Researcher: The target is a putative transcriptional regulator from Chromatiaceae, possibly just one domain of it: MKPTYRLVRLAEGMGRTGLGRSAFYAAISDGFLPKPVKLGRASAWPEHELDSVVAAMIRGDSPELLRDLVRRLHAERAHCGRDIAMPG

The starting binder is a nanobody, numbered sequentially along its chain: QVQLVETGGGLVQTGGSLRLSCKASGRTYGVTSMGWFRQAPGKERDFVAKIDIGFGFITYADSVKGRFTISRDNASNMVYLLMNNLKPEDTAVYYCAAREGPSEPGKYEEDYNYWGQGTQVTVSS

In silico complex, binder last:
Amino acid sequence: MKPTYRLVRLAEGMGRTGLGRSAFYAAISDGFLPKPVKLGRASAWPEHELDSVVAAMIRGDSPELLRDLVRRLHAERAHCGRDIAMPG
Amino acid sequence: QVQLVETGGGLVQTGGSLRLSCKASGRTYGVTSMGWFRQAPGKERDFVAKIDIGFGFITYADSVKGRFTISRDNASNMVYLLMNNLKPEDTAVYYCAAREGPSEPGKYEEDYNYWGQGTQVTVSS
Repeated sequence: MKPTYRLVRLAEGMGRTGLGRSAFYAAISDGFLPKPVKLGRASAWPEHELDSVVAAMIRGDSPELLRDLVRRLHAERAHCGRDIAMPG
Repeated sequence: QVQLVETGGGLVQTGGSLRLSCKASGRTYGVTSMGWFRQAPGKERDFVAKIDIGFGFITYADSVKGRFTISRDNASNMVYLLMNNLKPEDTAVYYCAAREGPSEPGKYEEDYNYWGQGTQVTVSS
């Protein structure tokens, strides 16, 4: 089954992460949540990226692991929706 | 444009406890972490503890681990430092600090943008 992609706006992003507005933006600035993609002047977040961070928090991942995850999610954006062979 | 005000300092006996409070006001949207530093007479301002505003990750100085607890009340913009089992070497002026931008490393005075005026904690023998 091929993945479906959704972009979510701030209110839904806050709801998915359980964070209030100030905490949500603080987490982005601190590298614990992905930066938004821009839709003109509007901001939206890939649903799967927010869900990946929530999963990491449920696992109890360290702050270092969380920042690593966010860096990988950002790097993967350039290839979103493309078939890219996994190494090894 | 962030103002920080500390309260809760005072005189306490060795082995005693105090809870410091720091209220943040003003334009706090850019703040990513808050913390506590302390300065004993003739010494530099040393890191005590910090808490990240987003997911609430906490870091302590080794000298206070297990004795001090930092916490935050999201609703009131308050940060607390509960200090248990106090020792004479904990005597210092305690400063609340706030940082904009990434909170790592966050252990040095120059990492913080805003400071309170400090509250005196004195631990007697």

Where does it sit?

Modeller: On a largely helical site. In CDR2, the binder's Phe55 lies against target Leu19, Ala27, Phe32, Leu33, Val53, Met57 and Leu66, while its Phe57 meets target Phe32, Met57, Pro63 and Leu66. In CDR3, Ser103 hydrogen-bonds to target Asp30, and Glu104 forms a salt bridge with target Arg67. All structures and outcomes here are computed predictions, not laboratory measurements.

Researcher: What does Ser103→Ala do in the binder's CDR3?

Modeller: Predicted affinity falls. Serine makes both side-chain and backbone hydrogen bonds to target Asp30, and alanine lacks the hydroxyl. That loss may matter here, though the variant has no reliable pose to confirm it.

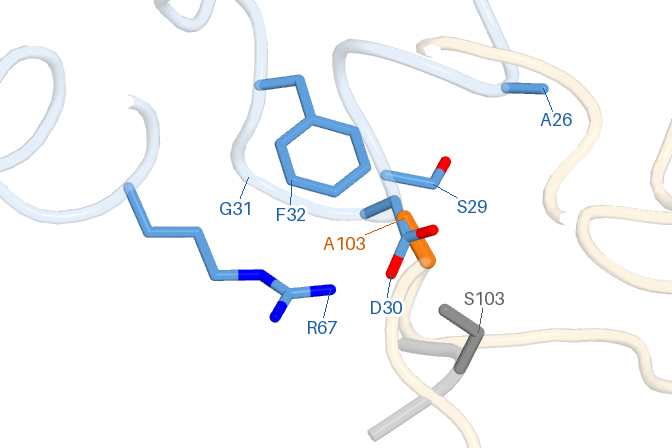
Ser103→Ala overlaid on the parent's pose near target Asp30 and Arg67, with the old side chain gray, the new one orange and target residues blue. Here and below, any dashes link polar atoms that lie close in one sampled model; the text counts only contacts that most of the models share.

Researcher: And Thr32→Pro/Ser103→Asp?

Modeller: The pair is predicted to be deleterious, and its placement is uncertain. The binder's Thr32, in CDR1, grazes target Ala26, Ser29 and Asp30. Proline could constrain that loop, while aspartate at 103 would put a negative charge beside Asp30. Either could be responsible.

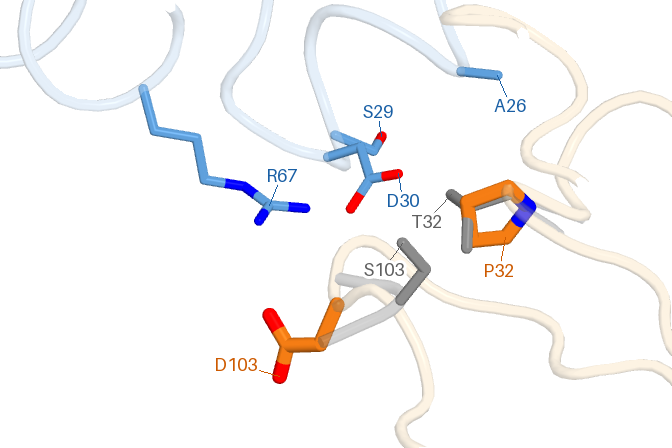
Thr32→Pro/Ser103→Asp on the parent's pose, with target Ala26, Ser29, Asp30 and Arg67.

Researcher: What about Val31→Leu/Phe57→Met?

Modeller: The modelled interaction gets weaker, with no dependable pose. The binder's Val31 only brushes target Ala26, whereas its Phe57 covers a hydrophobic patch. Flexible methionine may replace that flat ring poorly, but the two changes aren't separated.

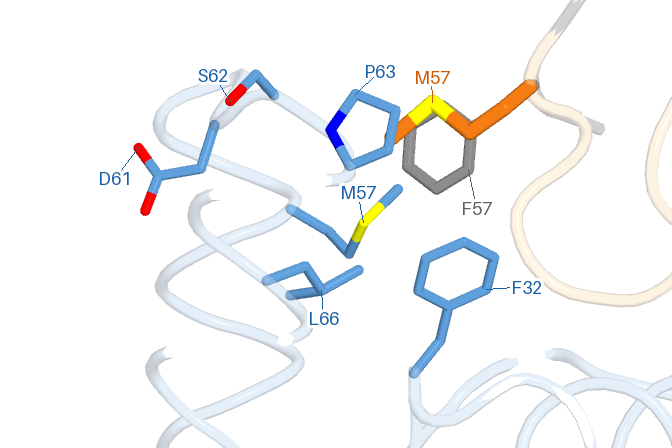
The binder's Phe57→Met on the parent's pose, with target Phe32, Met57, Pro63 and Leu66.

Researcher: How does Ile53→Glu fare in CDR2?

Modeller: It is predicted to diminish binding. Isoleucine rests on target Ala26, whose methyl group offers a carboxylate no polar partner. That mismatch is plausible, although the variant can't be placed with confidence.

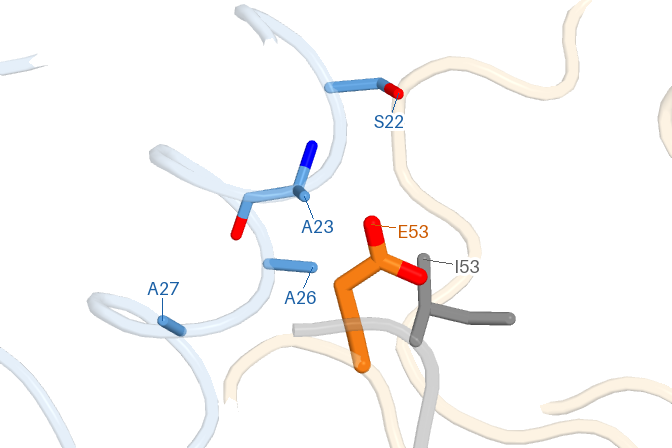
Ile53→Glu on the parent's pose, beside target Ala23 and Ala26.

Researcher: And Asp52→Lys, next door?

Modeller: Predicted affinity drops. The binder's Asp52 is close to target Asp30, so reversing its charge might seem attractive. Yet no trustworthy pose emerges, perhaps because lysine is too long for this spot.

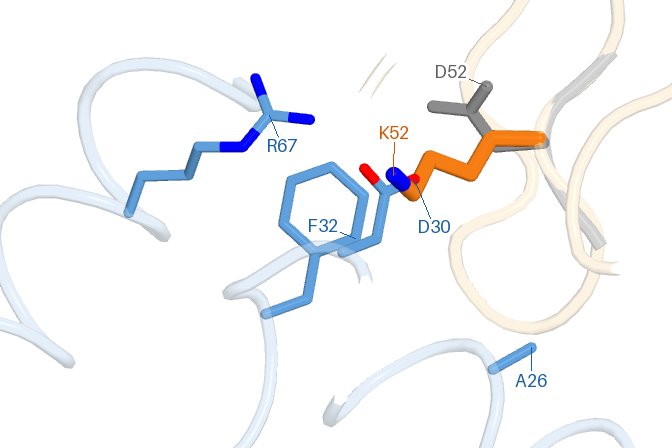
Asp52→Lys on the parent's pose, near target Asp30 and Phe32.

Researcher: What happens with Thr32→Met?

Modeller: This is predicted to be deleterious, so the starting design remains the parent. Threonine's light contact with target Ser29 and Asp30 may suit a short, polar side chain better than a long, nonpolar one. The new contacts are uncertain.

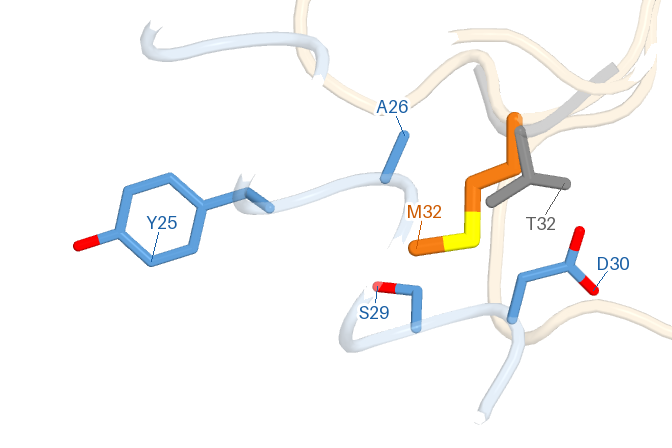
Thr32→Met on the parent's pose, with target Ala26, Ser29 and Asp30.

Researcher: And Ile53→Met?

Modeller: Predicted affinity rises, and this variant becomes the parent. Where isoleucine presses on target Ala26, methionine lightly touches both Ala23 and Ala26. A flexible, nonpolar side chain may sit more comfortably along that helix.

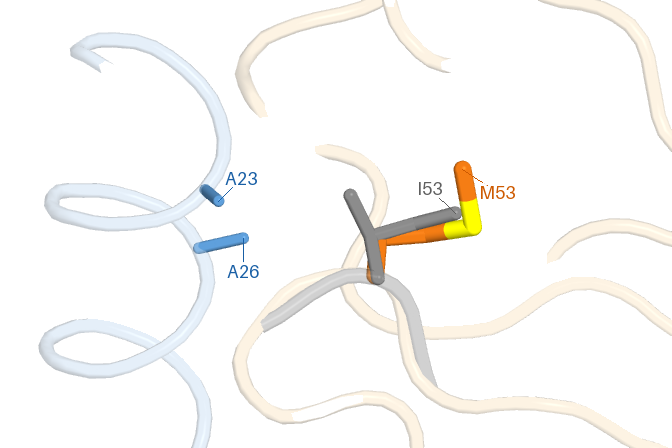
Ile53→Met beside target Ala23 and Ala26.

Researcher: What does Asp52→Thr/Pro102→Gln do on that background?

Modeller: It is predicted to boost binding, and both changes carry forward. Asp52 sits against target Phe32 and near the like-charged Asp30; threonine just grazes both, without the charge. In CDR3, Pro102 skims target Ser29, Asp30 and Arg67, while glutamine settles against Asp30. Reduced repulsion and closer packing could each contribute.

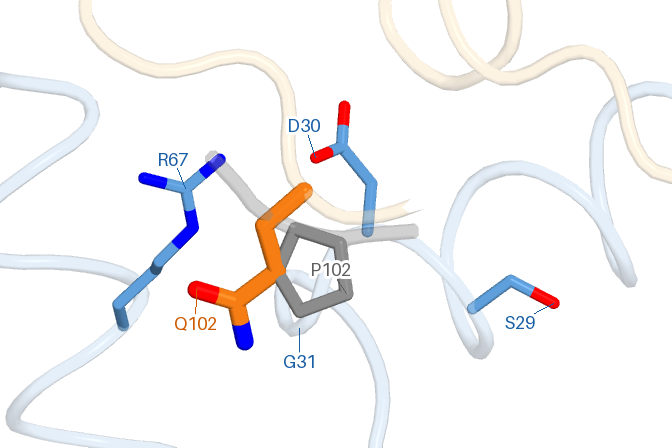
Pro102→Gln with target Ser29, Asp30 and Arg67.

Researcher: And Pro105→Glu, further along CDR3?

Modeller: The modelled interaction gets stronger, giving a new parent. Neither residue contacts the target consistently, and the binder's Ser103 even loses its hydrogen bonds to target Asp30. The contacts don't explain the gain, though removing proline might let the loop rearrange.

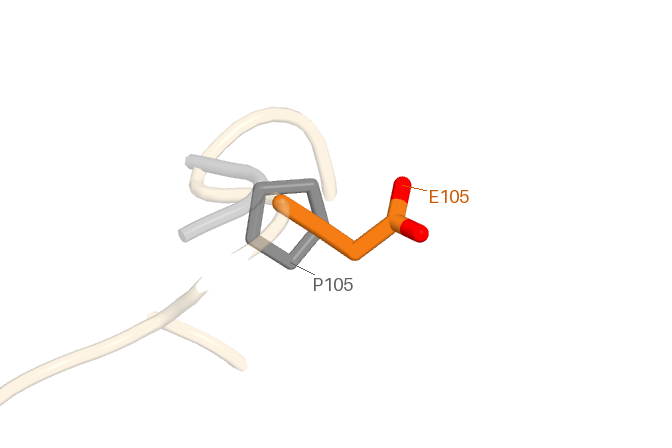
Pro105→Glu, with no target residue near enough to show.

Researcher: What does Ser103→Ala do in this parent?

Modeller: Now it is predicted to be neutral, and it isn't kept. Serine here only brushes target Arg67, while alanine makes a backbone hydrogen bond to it. With the bonds to Asp30 already gone, the hydroxyl seems dispensable, so the same change can have different costs in different parents.

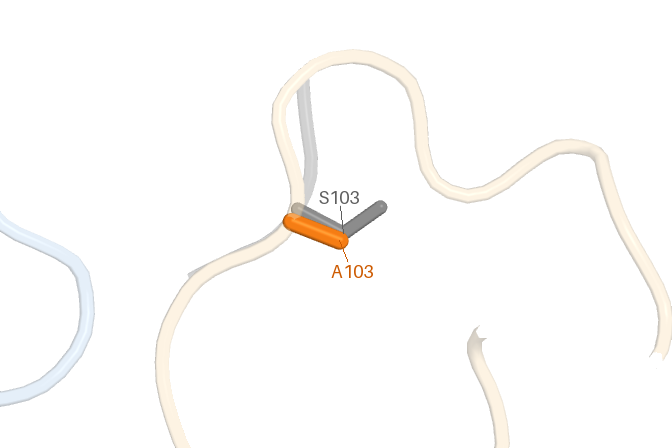
Ser103→Ala, with no target residue within drawing range.

Researcher: How about Ser33→Met in CDR1?

Modeller: Predicted affinity falls. Serine lightly touches target Asp30, and methionine finds no lasting contact. The binder's Ser103 regains its hydrogen bonds to Asp30 and adds one to Arg67, so extra hydrogen bonds don't guarantee a better prediction.

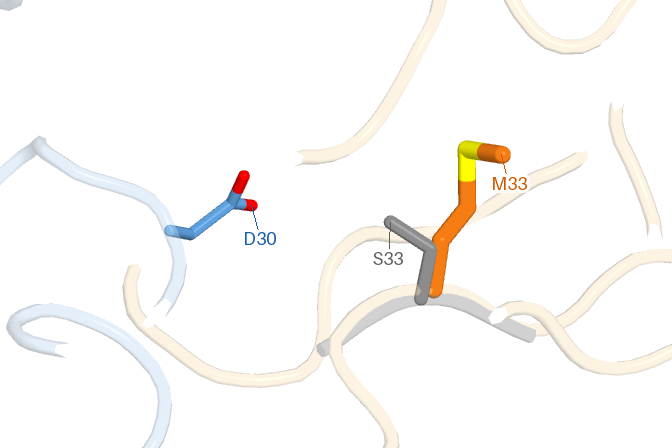
Ser33→Met near target Asp30.

Researcher: And Thr32→Ile?

Modeller: The modelled interaction gets much weaker, and the pose becomes unreliable. In this parent, threonine lies snugly against target Ser29 and Asp30. Isoleucine keeps the branched shape but is larger and lacks the hydroxyl. As with methionine, extra nonpolar bulk seems ill suited to these polar neighbours.

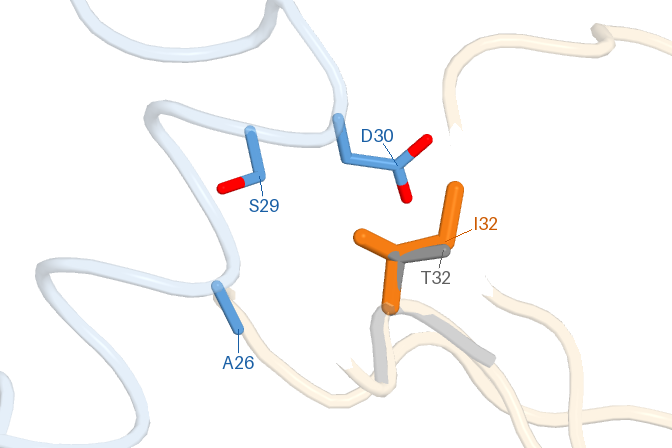
Thr32→Ile on the parent's pose, with target Ala26, Ser29 and Asp30.

Researcher: What about Ser103→Asn?

Modeller: Predicted affinity is essentially unchanged, and the parent stays. Asparagine keeps serine's glancing contact with target Arg67 and adds another with Asp30. Like alanine, it suggests that this side chain now contributes little.

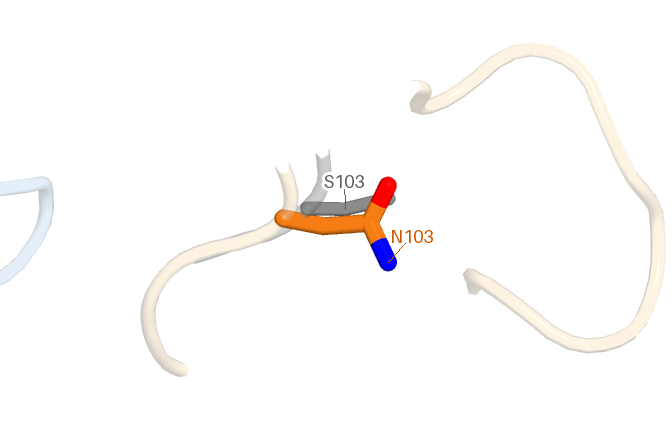
Ser103→Asn, with no target residue close enough to appear.

Researcher: And Gly54→Ser in CDR2?

Modeller: It is predicted to diminish binding sharply. Glycine skims target Leu19, Ala23, Ala26 and Ala27, whereas serine presses on Ala26 and Ala27. The binder's Thr52 gains packing on target Phe32, but its Phe55 loses packing on Ala27 and Leu33. Even a small side chain appears to unseat the neighbouring ring.

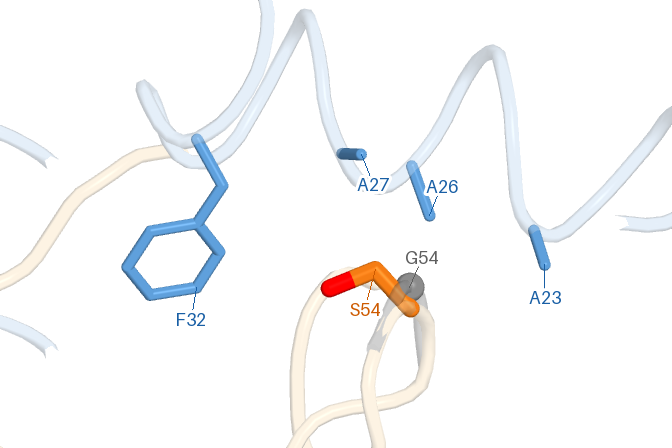
Gly54→Ser with target Ala23, Ala26, Ala27 and Phe32.

Researcher: What does Ser33→His/Gly54→Ile do?

Modeller: Predicted affinity falls steeply, leaving no credible pose. Both changes add bulk, at 33 beside target Asp30 and at 54 against the helix carrying Ala26 and Ala27. Crowding would fit the other variants at these positions, but the blame can't be apportioned.

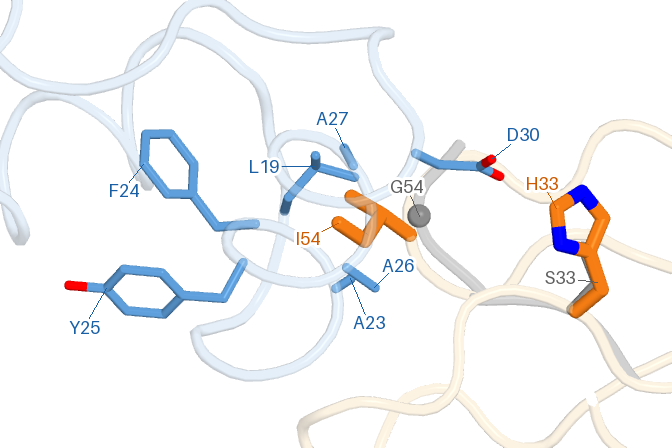
Ser33→His/Gly54→Ile on the parent's pose, with target Ala23, Ala26, Ala27 and Asp30.

Researcher: And Met53→Leu/Ser103→Ala/Glu104→Lys?

Modeller: The combination is predicted to be beneficial and is kept. Leucine retains methionine's light contact with target Ala23 and Ala26, and Ala103 makes a backbone hydrogen bond to target Arg67. Glu104 by now only grazes Arg67, as does lysine, so the charge reversal breaks no salt bridge. Alanine alone is neutral in this parent, which points to the other changes or their combination, but the contacts don't settle it.

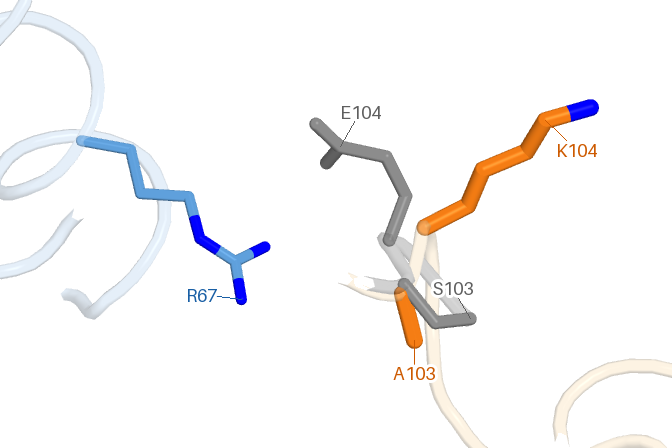
Ser103→Ala/Glu104→Lys near target Arg67.

Researcher: Which design comes out best overall?

Modeller: That last variant, with a confidently modelled interface and far higher predicted affinity than the start. It carries Asp52→Thr/Ile53→Leu/Pro102→Gln/Ser103→Ala/Glu104→Lys/Pro105→Glu.

Its sequence is: QVQLVETGGGLVQTGGSLRLSCKASGRTYGVTSMGWFRQAPGKERDFVAKITLGFGFITYADSVKGRFTISRDNASNMVYLLMNNLKPEDTAVYYCAAREGQAKEGKYEEDYNYWGQGTQVTVSS

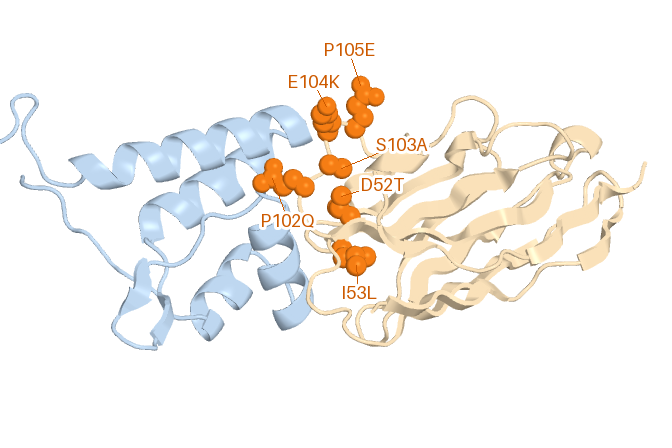
The final complex, with the target pale blue, the binder pale orange and side chains that differ from the start as orange spheres.

Researcher: So what does this target want from a binder?

Modeller: The predictions favor an aromatic core, with the binder's Phe55 and Phe57 covering the hydrophobic surface around target Phe32, Met57 and Leu66. Phe55 is never varied, so its case rests on its contacts. Beside it, they favor glycine at 54, methionine or leucine at 53, and small, uncharged threonine at 52, though that change is never isolated.

At the polar edge, the binder's Thr32 fits against target Ser29 and Asp30. Its Gln102 lies against Asp30 and Arg67 and hydrogen-bonds to the latter, as does the backbone of Ala103. Position 103 accepts alanine, serine or asparagine once its bonds to Asp30 are gone, and glutamate is favored over proline at 105 despite no steady contact.

The predictions argue against a side chain at the binder's position 54, added bulk at 32 or 33, glutamate at 53 and lysine at 52.